Mutating a nanobody against a PIN domain protein

The target is a PIN domain-containing protein from Alphaproteobacteria. The site is mostly helical, with some strand and loop, and mixes hydrophobic side chains with polar groups and accessible backbone.

Target sequence: MRHLLLDTHAWAWSMTADIRLSATAIAAIEQAETVSISAISLFEIGQKVRFGKWPEMAPFLDQLIPLAKEQGGRLLEVSLETSLLAATLAWDHRDPFDRIIAATAITRGLQLISTDSGFAALAVMQKWPGLVW

Starting nanobody (VHH): EVQLVESGGGLVQAGGSLGLSCSASGLNKWYNVLGWYRQAPGKQREFVARITIAGIPEYADTVKGRFTISRDNAKNTVYLQMNSLKPEDTAVYYCSSGSGSEGEYWGQGTLVTVSS

Predicted complex (target, then binder):
């Protein structure tokens, strides 16, 4: 009955078998009914590779969409509602990628897979679906 | 349930080449490492090669430069191209699937015999 959203790093670590993906995250993904990826994660990877900030992902850029589909992932666009929520969340966190990811989790009712403890602050919100790591 | 079925084993002369394949089903499509291990008679199973979903390979030192691992995610199939084969490569080759440095699931194996 779990419906998950992977943050950008969790998805990258899944496809590269990176040990930084926690055992708890791996188990949750295995048991999940759905696993989703936001379009904003594609943008984040592409931008960071272009800027030289994530060179190890450069070989995989043209494969990102096919890989997500082959993994059986739900590829989510960023809705108008999600965009506005990301901008207005009462959350003292400035990273726009993370704000869009959090808003996606909320508007879609998805538990977030992320190592970033900054998301833990959202637990005070009734509509926050949860953080798994 | 994860199922792994190897094929392609056989007899080959030293210096020759052989390709193995392994059809996988039931994999966790988000986090898996496919690979090959081998076991010679009377010896422990040893690592040969592994490959991530993104296609990043790793090889045992004894096979680097001679063996090539690849995978086709759409077909859930992993391949091992073995070139410049030596008699010490004689073993039962096992396809493996896991989430770490060692396999959790194993096929039944395919025999490779390299004659001198």
């Amino acid at each position: 009955m779990r419906h998950l959203l992977l943050d950008t790093h969790a998805w990258a670590w899944s496809m590269t078998a990176d040990i930084r993906l926690s055992a708890t995250a791996i188990a949750a993904i295995e048991q999940a009914e759905t696993v989703s990826i936001s379009a904003i994660s594609l943008f984040e990877i592409g931008q960071k590779v272009r800027f030289g900030k994530w060179p190890e992902m450069a070989p995989f850029l043209d494969q990102l969409i096919p890989l997500a589909k082959e993994q059986g992932g739900r590829l989510l666009e960023v809705s108008l509602e999600t965009s506005l929520l990301a901008a207005t969340l009462a959350w003292d966190h400035r990273d726009p990628f993370d704000r869009i990811i959090a808003a996606t989790a909320i508007t879609r009712g998805l538990q977030l897979i992320s190592t970033d403890s900054g998301f833990a602050a959202l637990a005070v919100m009734q509509k926050w679906p949860g953080l798994v790591w | 349930e994860v199922q792994l079925v190897e094929s392609g084993g056989g007899l080959v002369q030293a210096g020759g080449s052989l390709g193995l394949s392994c059809s996988a089903s039931g994999l966790n499509k988000w986090y898996n490492v496919l690979g090959w291990y081998r076991q010679a008679p009377g010896k422990q199973r040893e690592f040969v090669a592994r490959i991530t979903i993104a296609g990043i390979p790793e090889y045992a030192d004894t096979v680097k430069g001679r063996f090539t691992i690849s995978r086709d995610n759409a077909k859930n199939t992993v391949y091992l191209q073995m070139n410049s084969l030596k008699p010490e490569d004689t073993a039962v080759y096992y396809c493996s699937s896991g989430s770490g440095s060692e396999g959790e699931y194993w096929g039944q194996g395919t025999l490779v015999t390299v004659s001198s």

Numbering runs sequentially along each chain, with no antibody scheme. All structures and rankings here are predictions of interface quality, and none has been tested by experiment.

At the start, the binder's CDR1 lies against the target's Ser14, Ile26, Ile29, Glu30 and Gln71, with its Trp30 reaching the strand residues Leu6 and Val35. CDR2 covers the target's Met15, Thr16, Ala17, Phe60 and Leu67. Each step mutates the running best and is compared with it.

1. Y31G and S99N come together. In CDR1, Tyr31 rests on the target's Ser14, Ala17, Leu21 and Ile26, while Ser99 in CDR3 has no lasting contact. The pair ranks higher and becomes the running best. Gly31 forms a backbone-to-backbone hydrogen bond with the target's Ser14, replacing one from Trp30, and Asn99 grazes the target's Ile26. The binder's framework Asn73 also gains a hydrogen bond to the target's Glu70. Removing the ring may let CDR1 settle closer, though neither mutation can be credited alone.

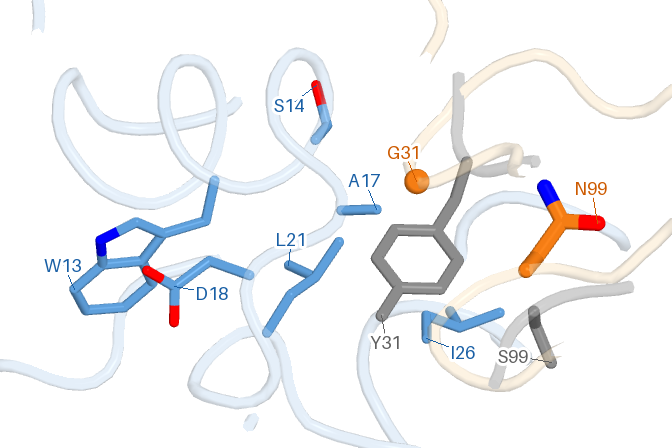
Y31G and S99N near the target's Ser14, Ala17, Leu21 and Ile26, with old side chains gray, new ones orange and target residues blue. Each close-up shows one of several predicted models, with close polar atoms joined by dashes; some don't hold up in repeat predictions, and the text doesn't count them.

2. A54Y enlarges a CDR2 alanine that touches the target's Met15 and Phe60 and hydrogen-bonds to Met15, backbone to backbone. This ranks far lower, and no reliable pose emerges. With the two backbones so close, there is probably no room for a ring.

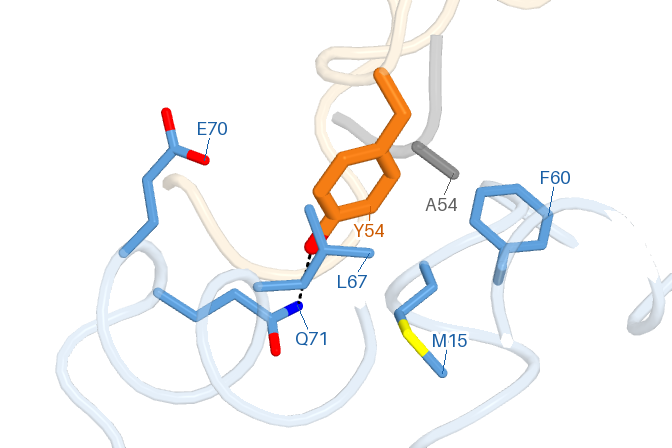
A54Y with the target's Met15, Phe60 and Leu67.

3. N28S shortens a CDR1 residue that now only brushes the target's Ile26, Ile29 and Glu30. The design falls far lower in the ranking. Ser28 lies against Glu30, while the binder's Trp30 loses the target's Trp11 and Ser14. Asn28 may help shape the loop, since its own contacts hardly explain the drop.

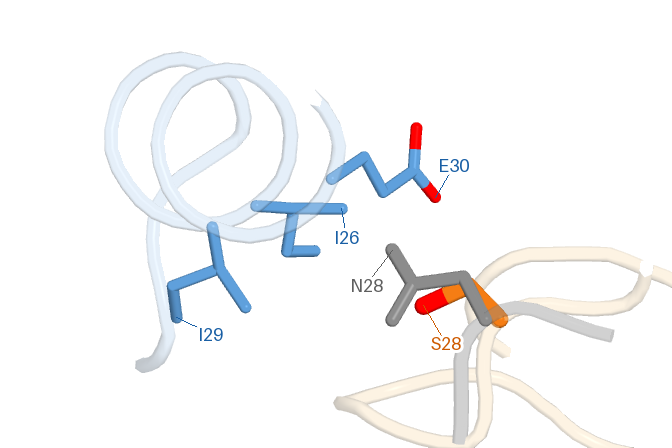
N28S with the target's Ile26, Ile29 and Glu30.

4. T52S and A54L both alter CDR2, where Thr52 touches the target's Thr16 and Ala17, and Ala54 meets Met15 and Phe60. Together they rank far lower. Ser52 gives up Ala17 but bonds to the Met15 backbone, and Leu54 additionally reaches the target's Met57 and Leu67. However, the binder's Gly31 and Asn73 lose their hydrogen bonds. Leucine may be wedging the binder out of place, but its effect is not separated from the serine's.

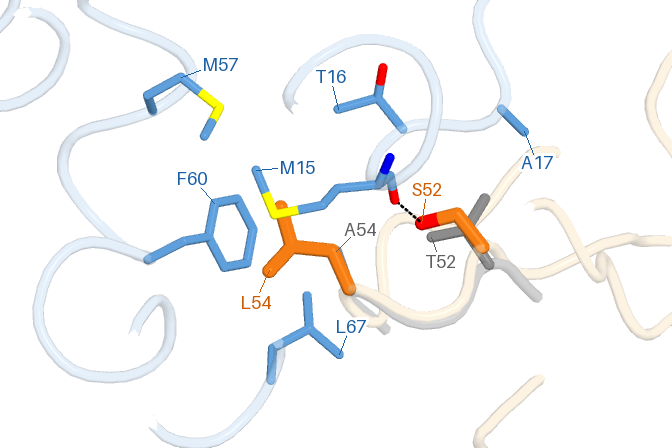
T52S and A54L with the target's Met15, Thr16, Ala17, Met57, Phe60 and Leu67.

5. K29Q removes a charge from CDR1. Lys29 hydrogen-bonds to the backbone of the target's Glu70, lies along Gln71 and bonds to it through its own backbone. The mutant ranks lower. Gln29 keeps both Gln71 interactions but loses the Glu70 bond, which plausibly benefits from lysine's reach and charged tip.

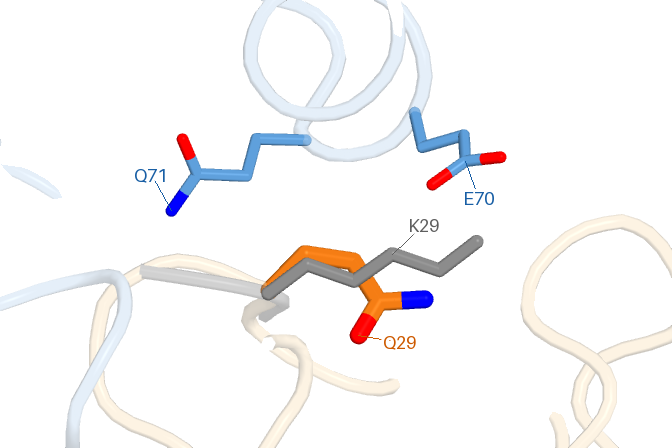
K29Q with the target's Glu70 and Gln71.

6. N28H puts a ring in place of the asparagine that skims the target's Ile26, Ile29 and Glu30. A lower ranking follows. His28 touches and hydrogen-bonds to Glu30, and CDR2 and CDR3 gain contacts too, but the binder's Trp30 loses the target's Trp11. The gains may come at a cost to how CDR1 sits.

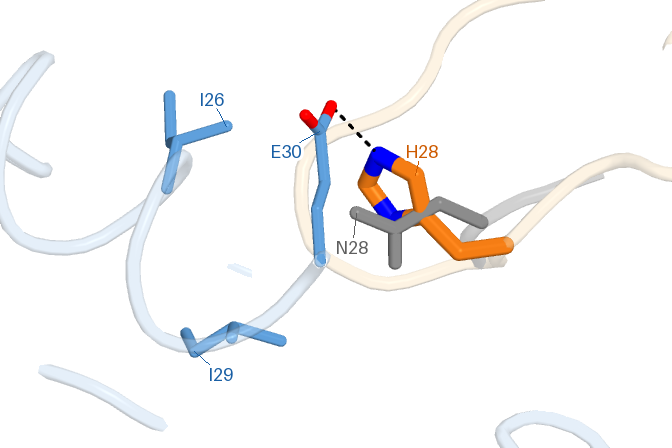
N28H with the target's Ile26, Ile29 and Glu30.

7. N28S is paired with W30Y. Asn28 is only lightly engaged, whereas Trp30 nestles among the target's Leu6, Trp11, Ser14, Ile29, Val35, Ile37, Gln71 and Gly73 and bonds to the Gln71 backbone. The combination ranks lower. The binder shifts, neither new residue holds a stable contact, and its Lys29 and Gly31 let go of the target's Gln71 and Ser14. New contacts from the binder's Asn32 and CDR2 apparently fail to compensate. Since N28S is harmful alone, this says little about tyrosine.

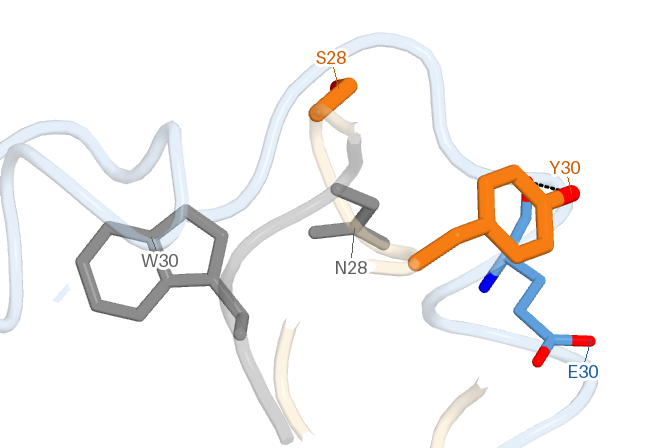
N28S and W30Y near the target's Glu30, with the old binder laid onto the new pose.

8. K29R keeps the positive charge of the lysine that engages the target's Glu70 and Gln71. It ranks lower. Arg29 still bonds to the Glu70 backbone and touches Gln71, but its backbone bond to Gln71 disappears, as does the contact between the binder's Trp30 and the target's Trp11. Shape seems to matter here as well as charge.

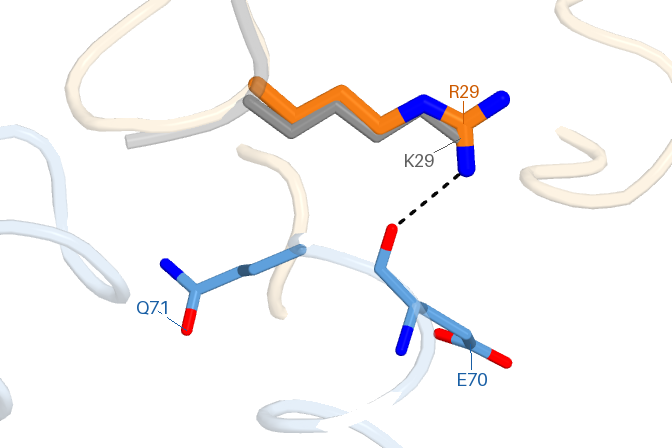
K29R with the target's Glu70 and Gln71.

9. G31N and Y105R change the glycine bonded to the target's Ser14 and a CDR3 tyrosine with no persistent contact. The ranking is about level, so the running best stays. Asn31 keeps the backbone bond and adds the target's Ala17, Leu21 and Ile26, while Arg105 stays uninvolved. The binder's Asn99 and Ser101 bond to the target's Glu30, but its Trp30 loses Trp11 and Ser14. Gains and losses may cancel, and glycine does not appear essential.

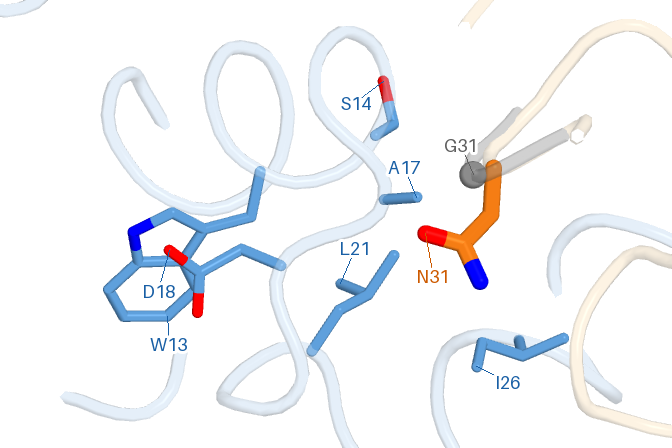
G31N with the target's Ser14, Ala17, Leu21 and Ile26.

10. N32R and A54F enlarge two residues: CDR1's Asn32, which grazes the target's Ser14 and Ala17, and Ala54, which sits against Met15 and Phe60. The result ranks far lower, with no trustworthy pose. Crowding at position 54 would fit step 2, though the arginine could contribute.

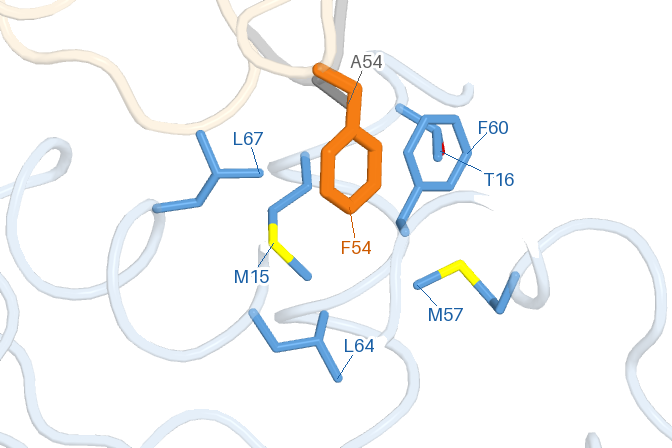
A54F with the target's Met15, Met57, Phe60 and Leu67.

11. N99D puts a negative charge on the CDR3 residue that brushes the target's Ile26. This one ranks lower. Asp99 lies near the target's Glu30, so repulsion between the carboxylates is the likely cause.

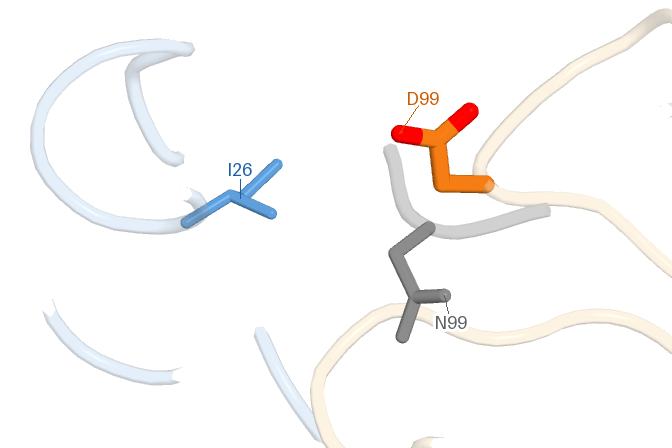
N99D with the target's Ile26.

12. N99G strips away that same side chain and its light touch on the target's Ile26. The design ranks lower. Gly99 makes no lasting contact, although the binder's Asn28 and Thr52 gain some. Added flexibility in CDR3 may cost more than the small lost contact.

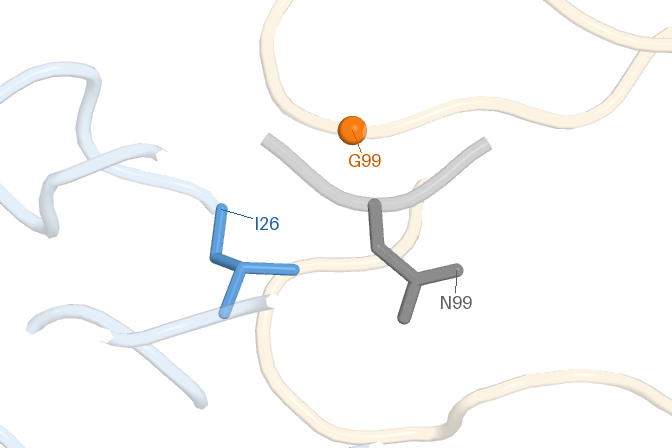
N99G with the target's Ile26.

13. N28R and W30I replace the asparagine beside the target's Glu30 and the tryptophan in the pocket around Leu6, Ile29 and Val35. They rank far lower, and the complex cannot be modelled with confidence. Isoleucine may underfill the pocket, or arginine may disturb the loop, and this step cannot distinguish the two.

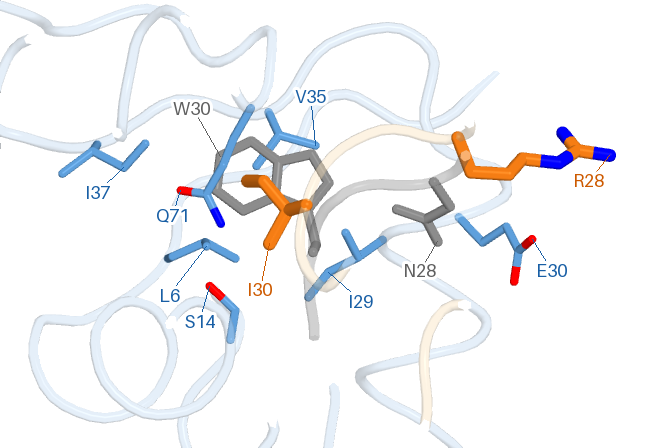
N28R and W30I with the target's Leu6, Ile29, Glu30, Val35 and Gln71.

14. K29T puts a short, branched residue where lysine spans the target's Glu70 and Gln71. The variant places lower. Thr29 bonds to the Gln71 backbone but no longer lies along that residue or reaches Glu70, and the binder's Trp30 loses the target's Trp11. Of the residues tried, only lysine seems able to keep all the interactions here.

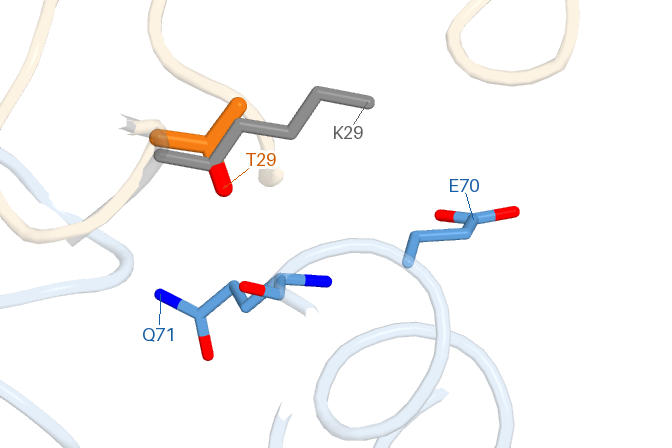
K29T with the target's Glu70 and Gln71.

15. W30Y, now alone, swaps the ring that fills the target's Leu6, Ile29 and Val35 pocket and bonds to the Gln71 backbone. It ranks higher and is carried forward. Tyr30 keeps those hydrophobic contacts along with the target's Ser14 and Gln71, gives up Trp11 and Ile37, and hydrogen-bonds to the Gly73 backbone instead. A smaller ring with a hydroxyl may suit a greasy pocket edged by backbone. Step 7's setback therefore probably came from N28S or the combination.

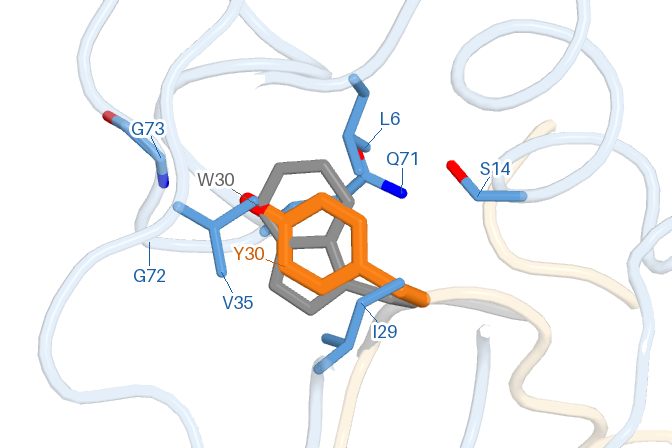
W30Y with the target's Leu6, Ser14, Ile29, Val35, Gln71 and Gly73.

16. I53F changes a CDR2 isoleucine that currently touches the target's Met15 and Gln71. The mutant ranks higher and takes over as the running best. Phe53 keeps both contacts and extends to the target's Leu67 and Glu70. Its flat ring likely covers more of this helical surface, which seems roomier than the spot facing position 54.

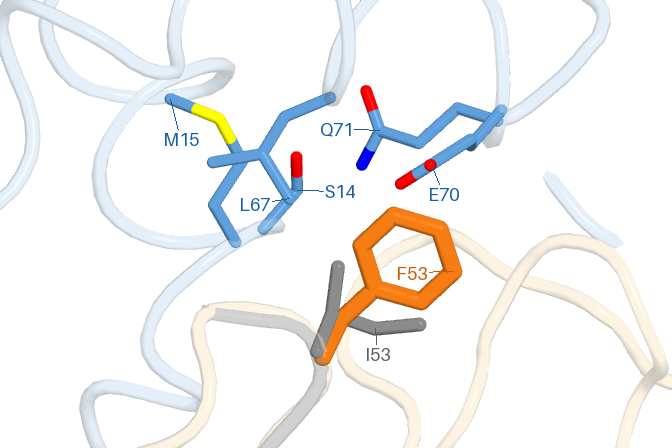
I53F with the target's Met15, Leu67, Glu70 and Gln71.

17. N28S returns, now alongside Tyr30 and Phe53, with Asn28 still skimming the target's Ile26, Ile29 and Glu30. It ranks far lower. Ser28 grazes Ile29 and Glu30, and the binder's Asn99 gains a hydrogen bond to Glu30. These contacts don't explain the loss, which again suggests a role for Asn28 in loop shape.

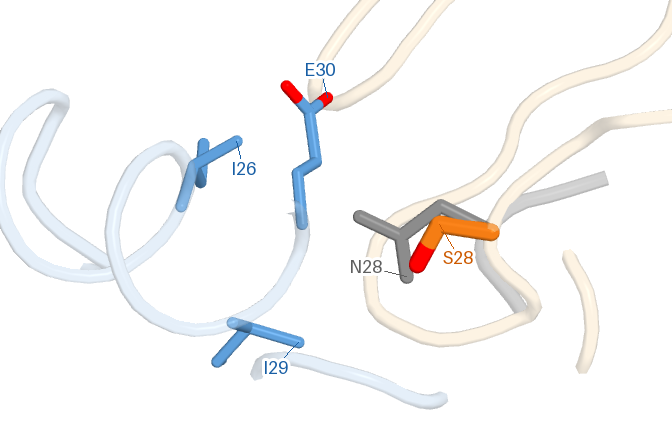
N28S with the target's Ile26, Ile29 and Glu30.

The overall best is the design from step 16, carrying W30Y, Y31G, I53F and S99N. It ranks far higher than the start, and its predicted interface is confident.

Final sequence: EVQLVESGGGLVQAGGSLGLSCSASGLNKYGNVLGWYRQAPGKQREFVARITFAGIPEYADTVKGRFTISRDNAKNTVYLQMNSLKPEDTAVYYCSSGNGSEGEYWGQGTLVTVSS

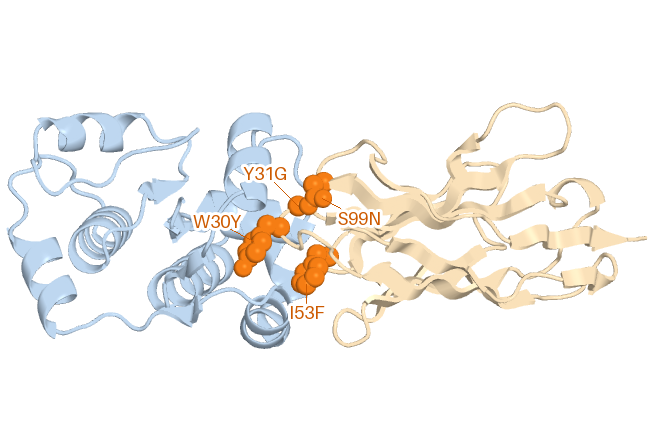
The final complex, with the target pale blue, the binder pale orange and the side chains that differ from the start as orange spheres.

The predictions favor an interface carried by CDR1 and CDR2. In CDR1, that means tyrosine at 30 for the target's Leu6, Ile29 and Val35 pocket, lysine at 29 for Glu70 and Gln71, and a residue at 31, such as glycine or asparagine, whose backbone can pair with Ser14. In CDR2, they favor phenylalanine at 53 over the target's Met15 and Leu67, with a small alanine at 54 against the Met15 backbone. The binder's Thr52 and Ile56 cover the target's Thr16, and its framework Asn73 bonds to Glu70.

Asparagine is preferred at binder positions 28 and 99, despite making little contact. The changes to avoid are bulk at 54, replacing Asn28 or Lys29, and glycine or a negative charge at 99, near the target's Glu30. Extra contacts alone are a poor guide, since several designs gain them and still rank lower.